Nanobody mutations against a tail fiber assembly protein

The nanobody covered a surface of the tail fiber assembly protein made of one face of a helix and the extended loop at the C-terminal end of the chain. The helix offered both aliphatic and polar side chains, while the loop offered hydrophobic residues and exposed backbone.

Target sequence: MKWNGDMWVDDPDAQRAKLVADATQHKTDLLNLADYKISILQDAVTYNLATDEESSMLESWRKFRVLVNRINENDPQNIIWPESPE

Starting nanobody sequence: QVQLVESGGGLVQAGGSLRLSCTASGRTLSIGAMAWFRQAPGKERDRVSAIYWYSDITWYHDSVKGRFTISRDNAKNTVYLQMNSLKPEDTAVYYCAASRRSDIDDDEAYTYWGQGTQVTVSS

A model of the two together, with the target as the first chain:
């Protein structure tokens, strides 16, 4: 681990730590987006306002959330990011 | 379900500079890595630079280290390749590629490809 006065360089452990942190942030962002999309779509279903398209999209976002939650951010170089519904 | 469009290629004199852009569209939340490849006539396609899409960690082929810089602007879904101190041997079609995997080193993981942009460096 080498500090050059500004950043860690030529250090596999530091690079891995950054990859883990960045993957963790992206996973969190995807889960927050999915939670938001699901909440709006569920409200539409709950109040019998949902179109068929909205009901289908709710299912897609719920499946996406399951897949994102299963991502192991501590193994960032083996992550396969699931396709979002939109 | 990811479309990639390159721009910025052209003709430049040796020692000059070009900036390539690649804009992603479609289901871009699934992108884990982006790379630039190049293919000169009669040669195999080689990865010249790559970046983790959600990180600043980059990779460069030894032939371009110190001359080329890859960067990203995720707000614009765009990756750039700044090419400085260009040499005639840099002449090639440059391709933008994307992978759903967060693994920049596996050339076979890059499954989304742009159309390519010609870079010609004259002496």
């Amino acid at each position: 681990m080498k500090w050059n006065g500004d950043m860690w360089v030529d250090d596999p452990d530091a690079q891995r730590a950054k990859l883990v942190a960045d993957a963790t942030q992206h996973k969190t962002d995807l889960l927050n987006l999915a939670d938001y999309k699901i909440s709006i779509l569920q409200d539409a279903v709950t109040y019998n306002l949902a179109t068929d398209e909205e009901s289908s999209m709710l299912e897609s976002w719920r499946k996406f959330r399951v897949l994102v939650n299963r991502i192991n951010e501590n193994d960032p170089q083996n992550i396969i990011w699931p396709e979002s519904p939109e | 379900q990811v479309q990639l469009v390159e721009s910025g290629g052209g003709l430049v004199q040796a020692g000059g500079s070009l900036r390539l852009s690649c804009t992603a569209s479609g289901r871009t939340l699934s992108i884990g890595a982006m790379a630039w490849f190049r293919q000169a006539p009669g040669k195999e396609r080689d990865r010249v630079s790559a970046i983790y899409w959600y990180s600043d960690i980059t990779w460069y082929h030894d032939s371009v280290k110190g001359r080329f810089t890859i960067s990203r602007d995720n707000a614009k879904n765009t990756v750039y390749l700044q090419m400085n101190s260009l040499k005639p041997e840099d002449t090639a079609v440059y391709y933008c590629a994307a992978s759903r995997r967060s693994d920049i080193d596996d050339d076979e993981a890059y499954t989304y490809w742009g159309q390519g942009t010609q870079v010609t460096v004259s002496s």

Residues were numbered sequentially along each chain, without an antibody numbering scheme. In the starting model, CDR2 lay on the target helix around Leu19 and Asp22, CDR3 ran along the loop from Ile79 to Glu83, and CDR1 reached the target's Leu30 and Ser84. All structures and effects on binding were computed, and none was measured in an experiment. Each candidate was built from the baseline, the best design up to that point, and compared with it.

1. L29D in CDR1, Y52F in CDR2 and S102G in CDR3 were predicted to weaken binding. Asp29 hydrogen bonded to the target's Ser84 but gave up the leucine's packing on target Leu30. Phe52 still rested on target Leu19, without the hydroxyl that had bonded to Gln77. Gly102 lost the serine's hydrogen bonds to target Ile79 and Trp81. These losses probably outweighed the new bonds, and the baseline stayed.

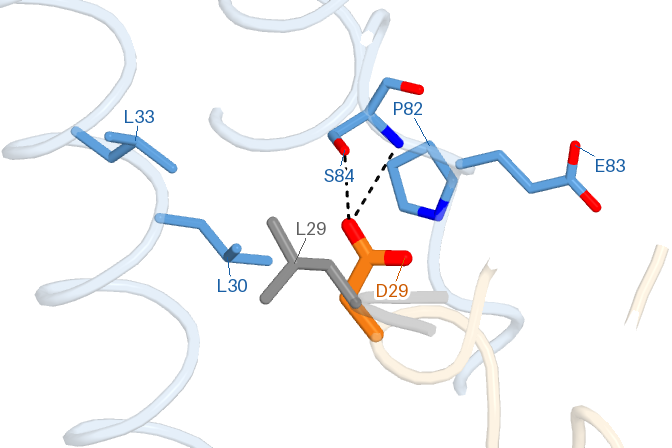
L29D near target Leu30, Leu33 and Ser84, with the old side chain in gray, the new one in orange and target residues in blue. Here and below, any dashes link polar atoms that lie close in one sampled model; the text follows the consensus of the predictions, so the two can differ.

2. With R27I in CDR1 and S55T in CDR2, predicted affinity fell. Ile27 exchanged a hydrogen bond to the backbone of target Ser84 for packing on Glu83 and Ser84. Thr55 kept the bond to target Asp22 and added one to Lys18. Elsewhere, binder Asp103 gained contact with target Gln77, but Leu29 left target Ser84 and Ser102 lost its backbone bond to Ile79. Those indirect losses may have been the cost, and both mutations were dropped.

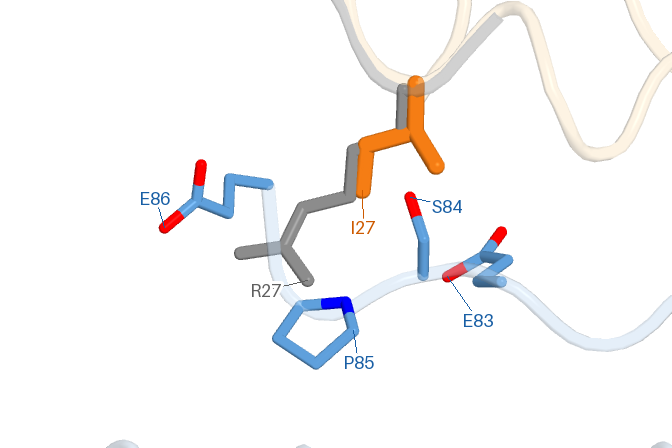
R27I beside target Glu83, Ser84, Pro85 and Glu86.

3. Predicted binding was much weaker with S55R in CDR2 and S102A in CDR3. Ser55 had hydrogen bonded to target Asp22, and Ser102 to Ile79 and Trp81. The discarded candidate could not be placed reliably on the target. Arginine could in principle pair with aspartate, but may have been too long for a site where serine already reached.

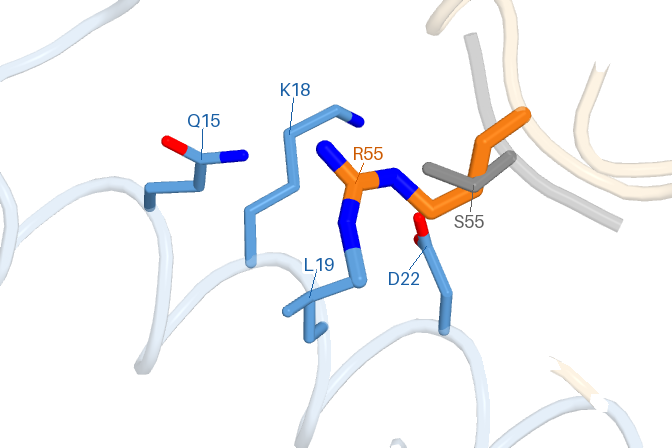
S55R with target Gln15, Lys18, Leu19 and Asp22.

4. I57W in CDR2 and Y112K in CDR3 decreased predicted affinity. Ile57 had packed against target Gln15, Lys18 and Leu19, whereas the larger, flat tryptophan met only Gln15. Lys112 did not replace the tyrosine's hydrogen bond to target Glu83, despite its complementary charge. Binder Tyr52 also lost its bond to target Gln77. The baseline was unchanged.

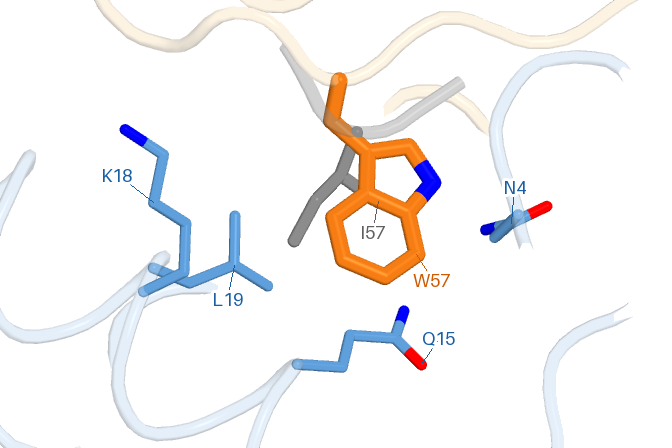
I57W among target Asn4, Gln15, Lys18 and Leu19.

5. The candidate with S30A in CDR1 and S55W in CDR2 was predicted to bind far more weakly and was set aside. Ser30 had lain against target Glu83, and Ser55 had bonded to Asp22. Both hydroxyls were removed, and the indole may have crowded the helix, but the modelled pose was too uncertain to show this.

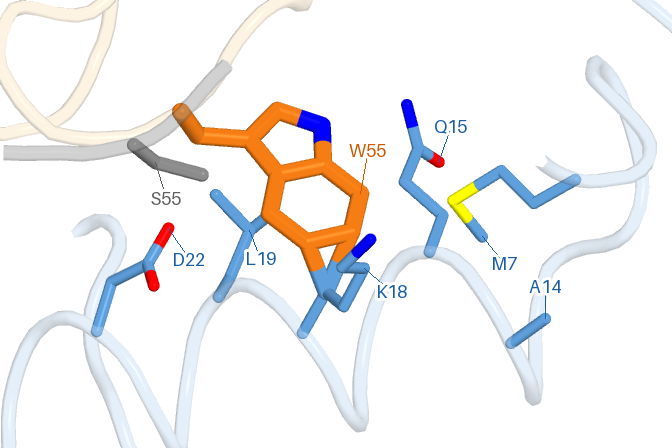
S55W near target Gln15, Lys18, Leu19 and Asp22.

6. Predicted affinity decreased with D56E and I57W, neighbors in CDR2. Asp56 had only grazed target Lys18 and Asp22, while Ile57 had been well seated on the helix. No dependable pose emerged. Tryptophan at 57 had now appeared in two rejected candidates, suggesting that it fitted less well than the branched isoleucine.

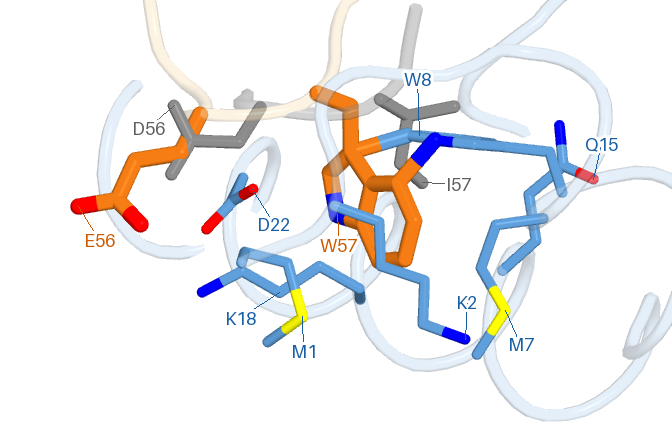
I57W and D56E with target Met7, Trp8, Gln15, Lys18 and Asp22.

7. Y54M in CDR2 and S102L in CDR3 were predicted to strengthen binding. Met54 still packed on target His26, though without the tyrosine's hydrogen bond. Leu102 gave up the bond to target Trp81, kept the backbone bond to Ile79, and packed against Pro76 and Ile79, nonpolar partners well suited to leucine. Binder Ser30 gained bonds to the backbone of target Pro82 and Ser84, while Tyr52 lost its bond to Gln77. The leucine's packing was a plausible but unisolated source of the gain. Both mutations entered the baseline.

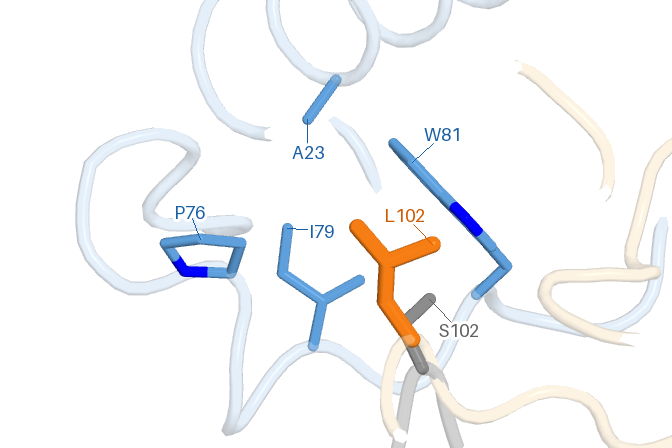
S102L among target Ala23, Pro76, Ile79 and Trp81.

8. Predicted affinity fell sharply with I57E in CDR2 and L102D in CDR3. In the baseline, Ile57 packed on target Met7, Gln15, Lys18 and Leu19, and Leu102 on Pro76 and Ile79. Burying carboxylates at these largely nonpolar contacts would be expected to cost hydration. The candidate's position was unresolved, and it was not kept.

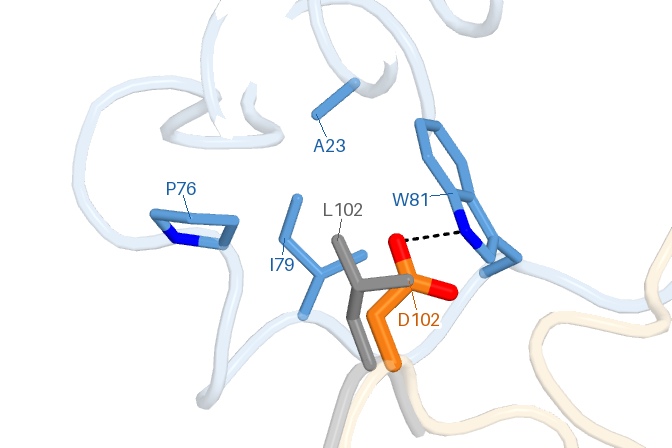
L102D with target Ala23, Pro76, Ile79 and Trp81.

9. I31V in CDR1 together with Y52K in CDR2 greatly weakened predicted binding. Ile31 had only brushed target Trp81, but the ring of Tyr52 had covered Leu19. A flexible, charged lysine was probably a poor replacement for that ring, although the complex could not be modelled with confidence. The baseline stood.

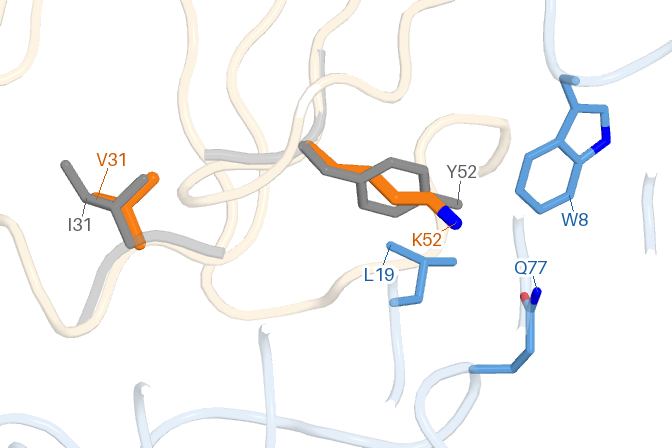
Y52K and I31V, laid onto the earlier design's pose, with target Trp8, Leu19 and Gln77.

10. With R101Y and Y112F, both in CDR3, the nanobody was predicted to bind more weakly. Tyr101 packed on target Ile80 as the arginine had. Phe112 lacked the hydroxyl that had bonded to target Glu83 and made no lasting contact, the likelier explanation for the decline. Neither mutation was retained.

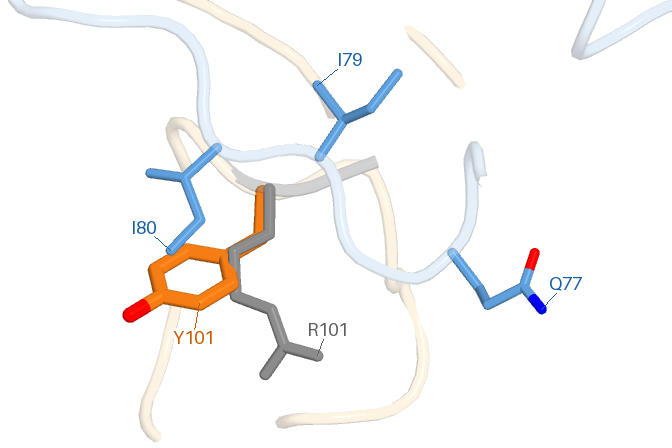
R101Y beside target Gln77, Ile79 and Ile80.

11. I31M in CDR1 and M54H in CDR2 left predicted affinity about the same. Met31, like isoleucine, sat at the fringe of target Trp81. His54 preserved the packing on target His26 and added a hydrogen bond, with no evident net benefit. The baseline kept Ile31 and Met54.

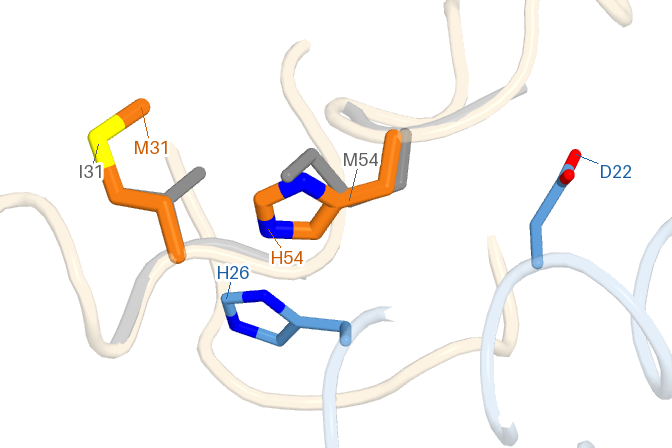
M54H and I31M with target Asp22 and His26.

12. S30N in CDR1 and I57H in CDR2 brought a large decrease in predicted affinity. Ser30 had bonded to the backbone of target Pro82 and Ser84, a geometry that the longer asparagine might not reproduce. Histidine put a polar ring where Ile57 had packed on the target helix. With no trustworthy pose, the effects could not be separated, and the pair was rejected.

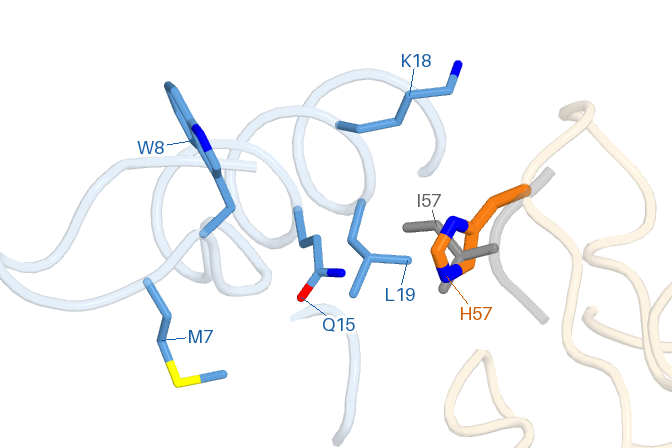
I57H near target Met7, Trp8, Gln15, Lys18 and Leu19.

13. Predicted binding was far weaker with S30R in CDR1 and Y52P in CDR2. Arginine replaced the small serine that had bonded to the target loop's backbone. Proline removed the ring that had rested on target Leu19 and may also have distorted CDR2. The binding arrangement was uncertain, and the baseline remained.

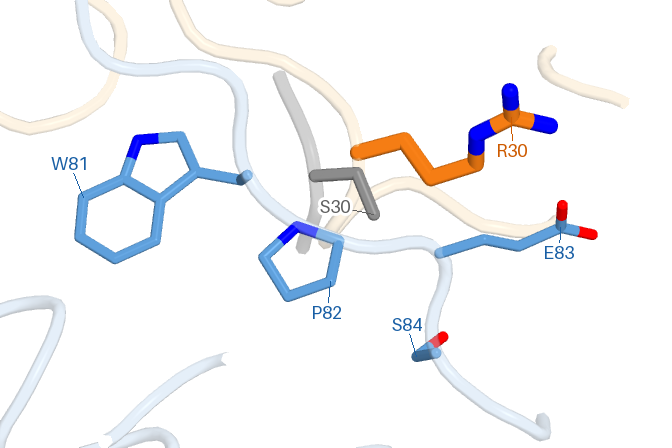
S30R alongside target Trp81, Pro82, Glu83 and Ser84.

14. Predicted affinity rose with R27G and L29V in CDR1 and D103G in CDR3. Arg27 had bonded to the backbone of target Ser84 and Pro85, whereas Gly27 formed a backbone-to-backbone bond with Glu86. Val29 lost contact with target Ser84 but kept the packing on Leu30 and a backbone bond to His26. Gly103 gave up a marginal contact with target Gln77. Smaller side chains may have let CDR1 settle against the target's tail. All three mutations were carried forward.

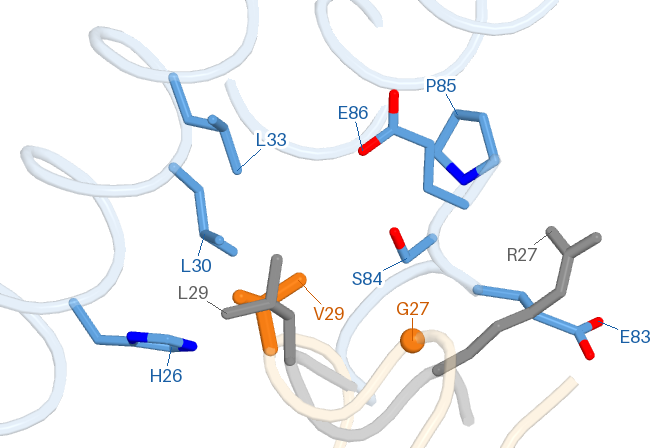
L29V and R27G with target His26, Leu30, Ser84, Pro85 and Glu86.

15. R101S and G103D, both in CDR3, increased predicted affinity. Arg101 had packed on target Ile80, while Ser101 only skimmed Ile79 and Ile80. Asp103 restored the starting residue and its faint contact with target Gln77. The contacts did not explain the gain. This candidate became the baseline, showing that glycine at 103 was dispensable in this combination.

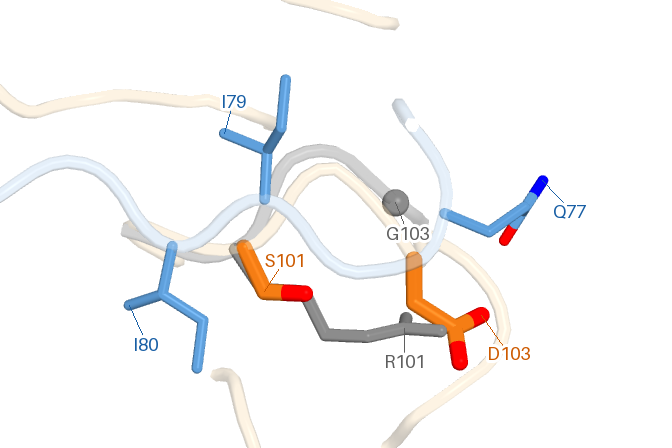
R101S and G103D near target Gln77, Ile79 and Ile80.

16. S30R in CDR1 with D103E in CDR3 was predicted to weaken binding greatly. Asp103 had hardly engaged target Gln77, and glutamate preserved its charge. Displacing Ser30 from the backbone of target Pro82 and Ser84 therefore seemed the likelier problem, though no reliable pose confirmed it. Both mutations were discarded.

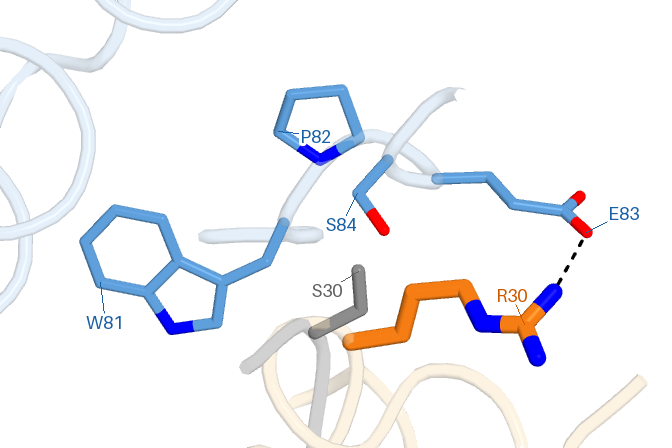
S30R with target Trp81, Pro82, Glu83 and Ser84.

17. With G26A and S30R in CDR1 and L102Y in CDR3, predicted affinity fell steeply. Binder Gly26 had been only loosely near target Glu86, but Ser30 and Leu102 had both held the target loop. Larger side chains may have obstructed either site. The model gave no clear placement, and the baseline was retained.

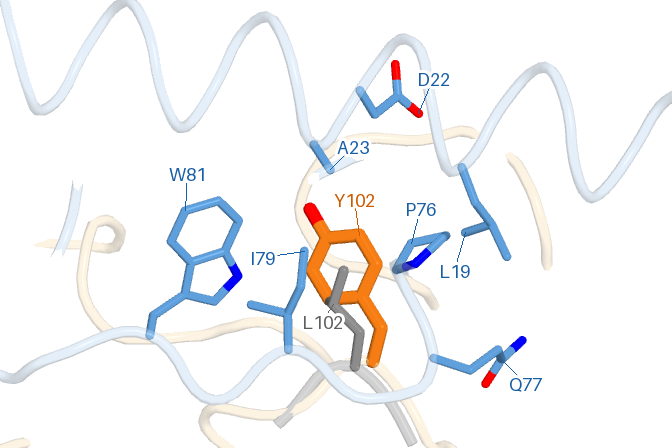
L102Y among target Leu19, Ala23, Pro76, Ile79 and Trp81.

18. The candidate carrying S55A in CDR2 and L102F in CDR3 was predicted to bind much more weakly. Ala55 could not supply the serine's hydrogen bond to target Asp22. Phe102 packed on target Ala23, Pro76 and Trp81, but lost both the packing and the backbone bond at Ile79, perhaps because the ring shifted CDR3. Either loss could have contributed, and neither mutation was kept.

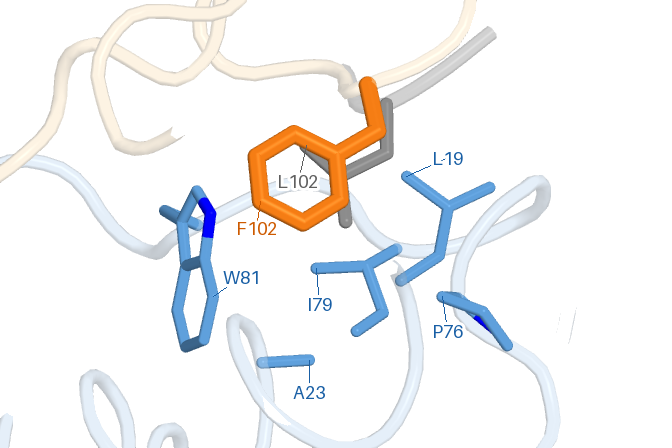
L102F with target Leu19, Ala23, Pro76, Ile79 and Trp81.

Candidate 15 was the best design overall. It differed from the start by R27G, L29V, Y54M, R101S and S102L, had a confidently modelled interface, and was predicted to bind much more tightly.

Final nanobody sequence: QVQLVESGGGLVQAGGSLRLSCTASGGTVSIGAMAWFRQAPGKERDRVSAIYWMSDITWYHDSVKGRFTISRDNAKNTVYLQMNSLKPEDTAVYYCAASRSLDIDDDEAYTYWGQGTQVTVSS

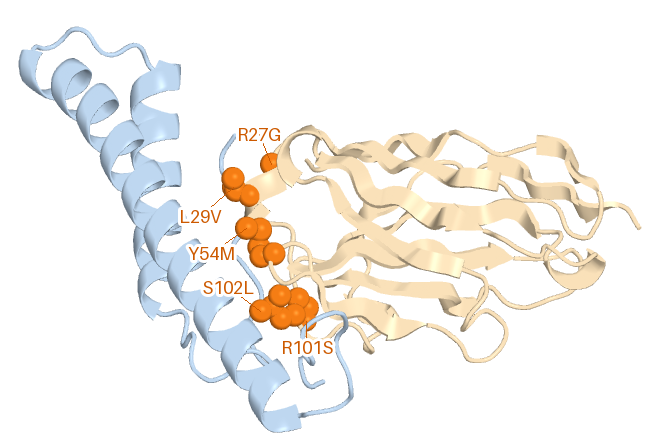
The final complex, with the target in pale blue, the binder in pale orange and side chains that differ from the start as orange spheres.

Because mutations were tested in groups, preferences at single positions remained inferences. On the target helix, the predictions favored binder Tyr52 over Leu19, a branched aliphatic Ile57 against Gln15, Lys18 and Leu19, and a small hydroxyl at 55 to bond with Asp22. Binder position 54, next to target His26, appeared to accept methionine or histidine.

Along the target loop, the predictions favored backbone hydrogen bonds supported by compact packing. In CDR3, Leu102 covered target Pro76 and Ile79 while bonding to the Ile79 backbone. Arg100, never varied, bonded to the backbone of target Trp81 and packed on Ile80, Trp81 and Glu83, and Tyr112 offered a hydroxyl to Glu83. In CDR1, small residues were preferred: Gly27 against target Glu86, Val29 on Leu30, and Ser30 at the backbone of Pro82 and Ser84.

The predictions disfavored candidates with bulky side chains at binder positions 30 or 55, charges at 52, 57 or 102, aromatic rings at 57 or 102, or no hydroxyl at 55 or 112. A new side-chain hydrogen bond was not enough to raise predicted affinity, and every favored candidate preserved the backbone bond to target Ile79 and the nonpolar cover over Leu19 and Leu30.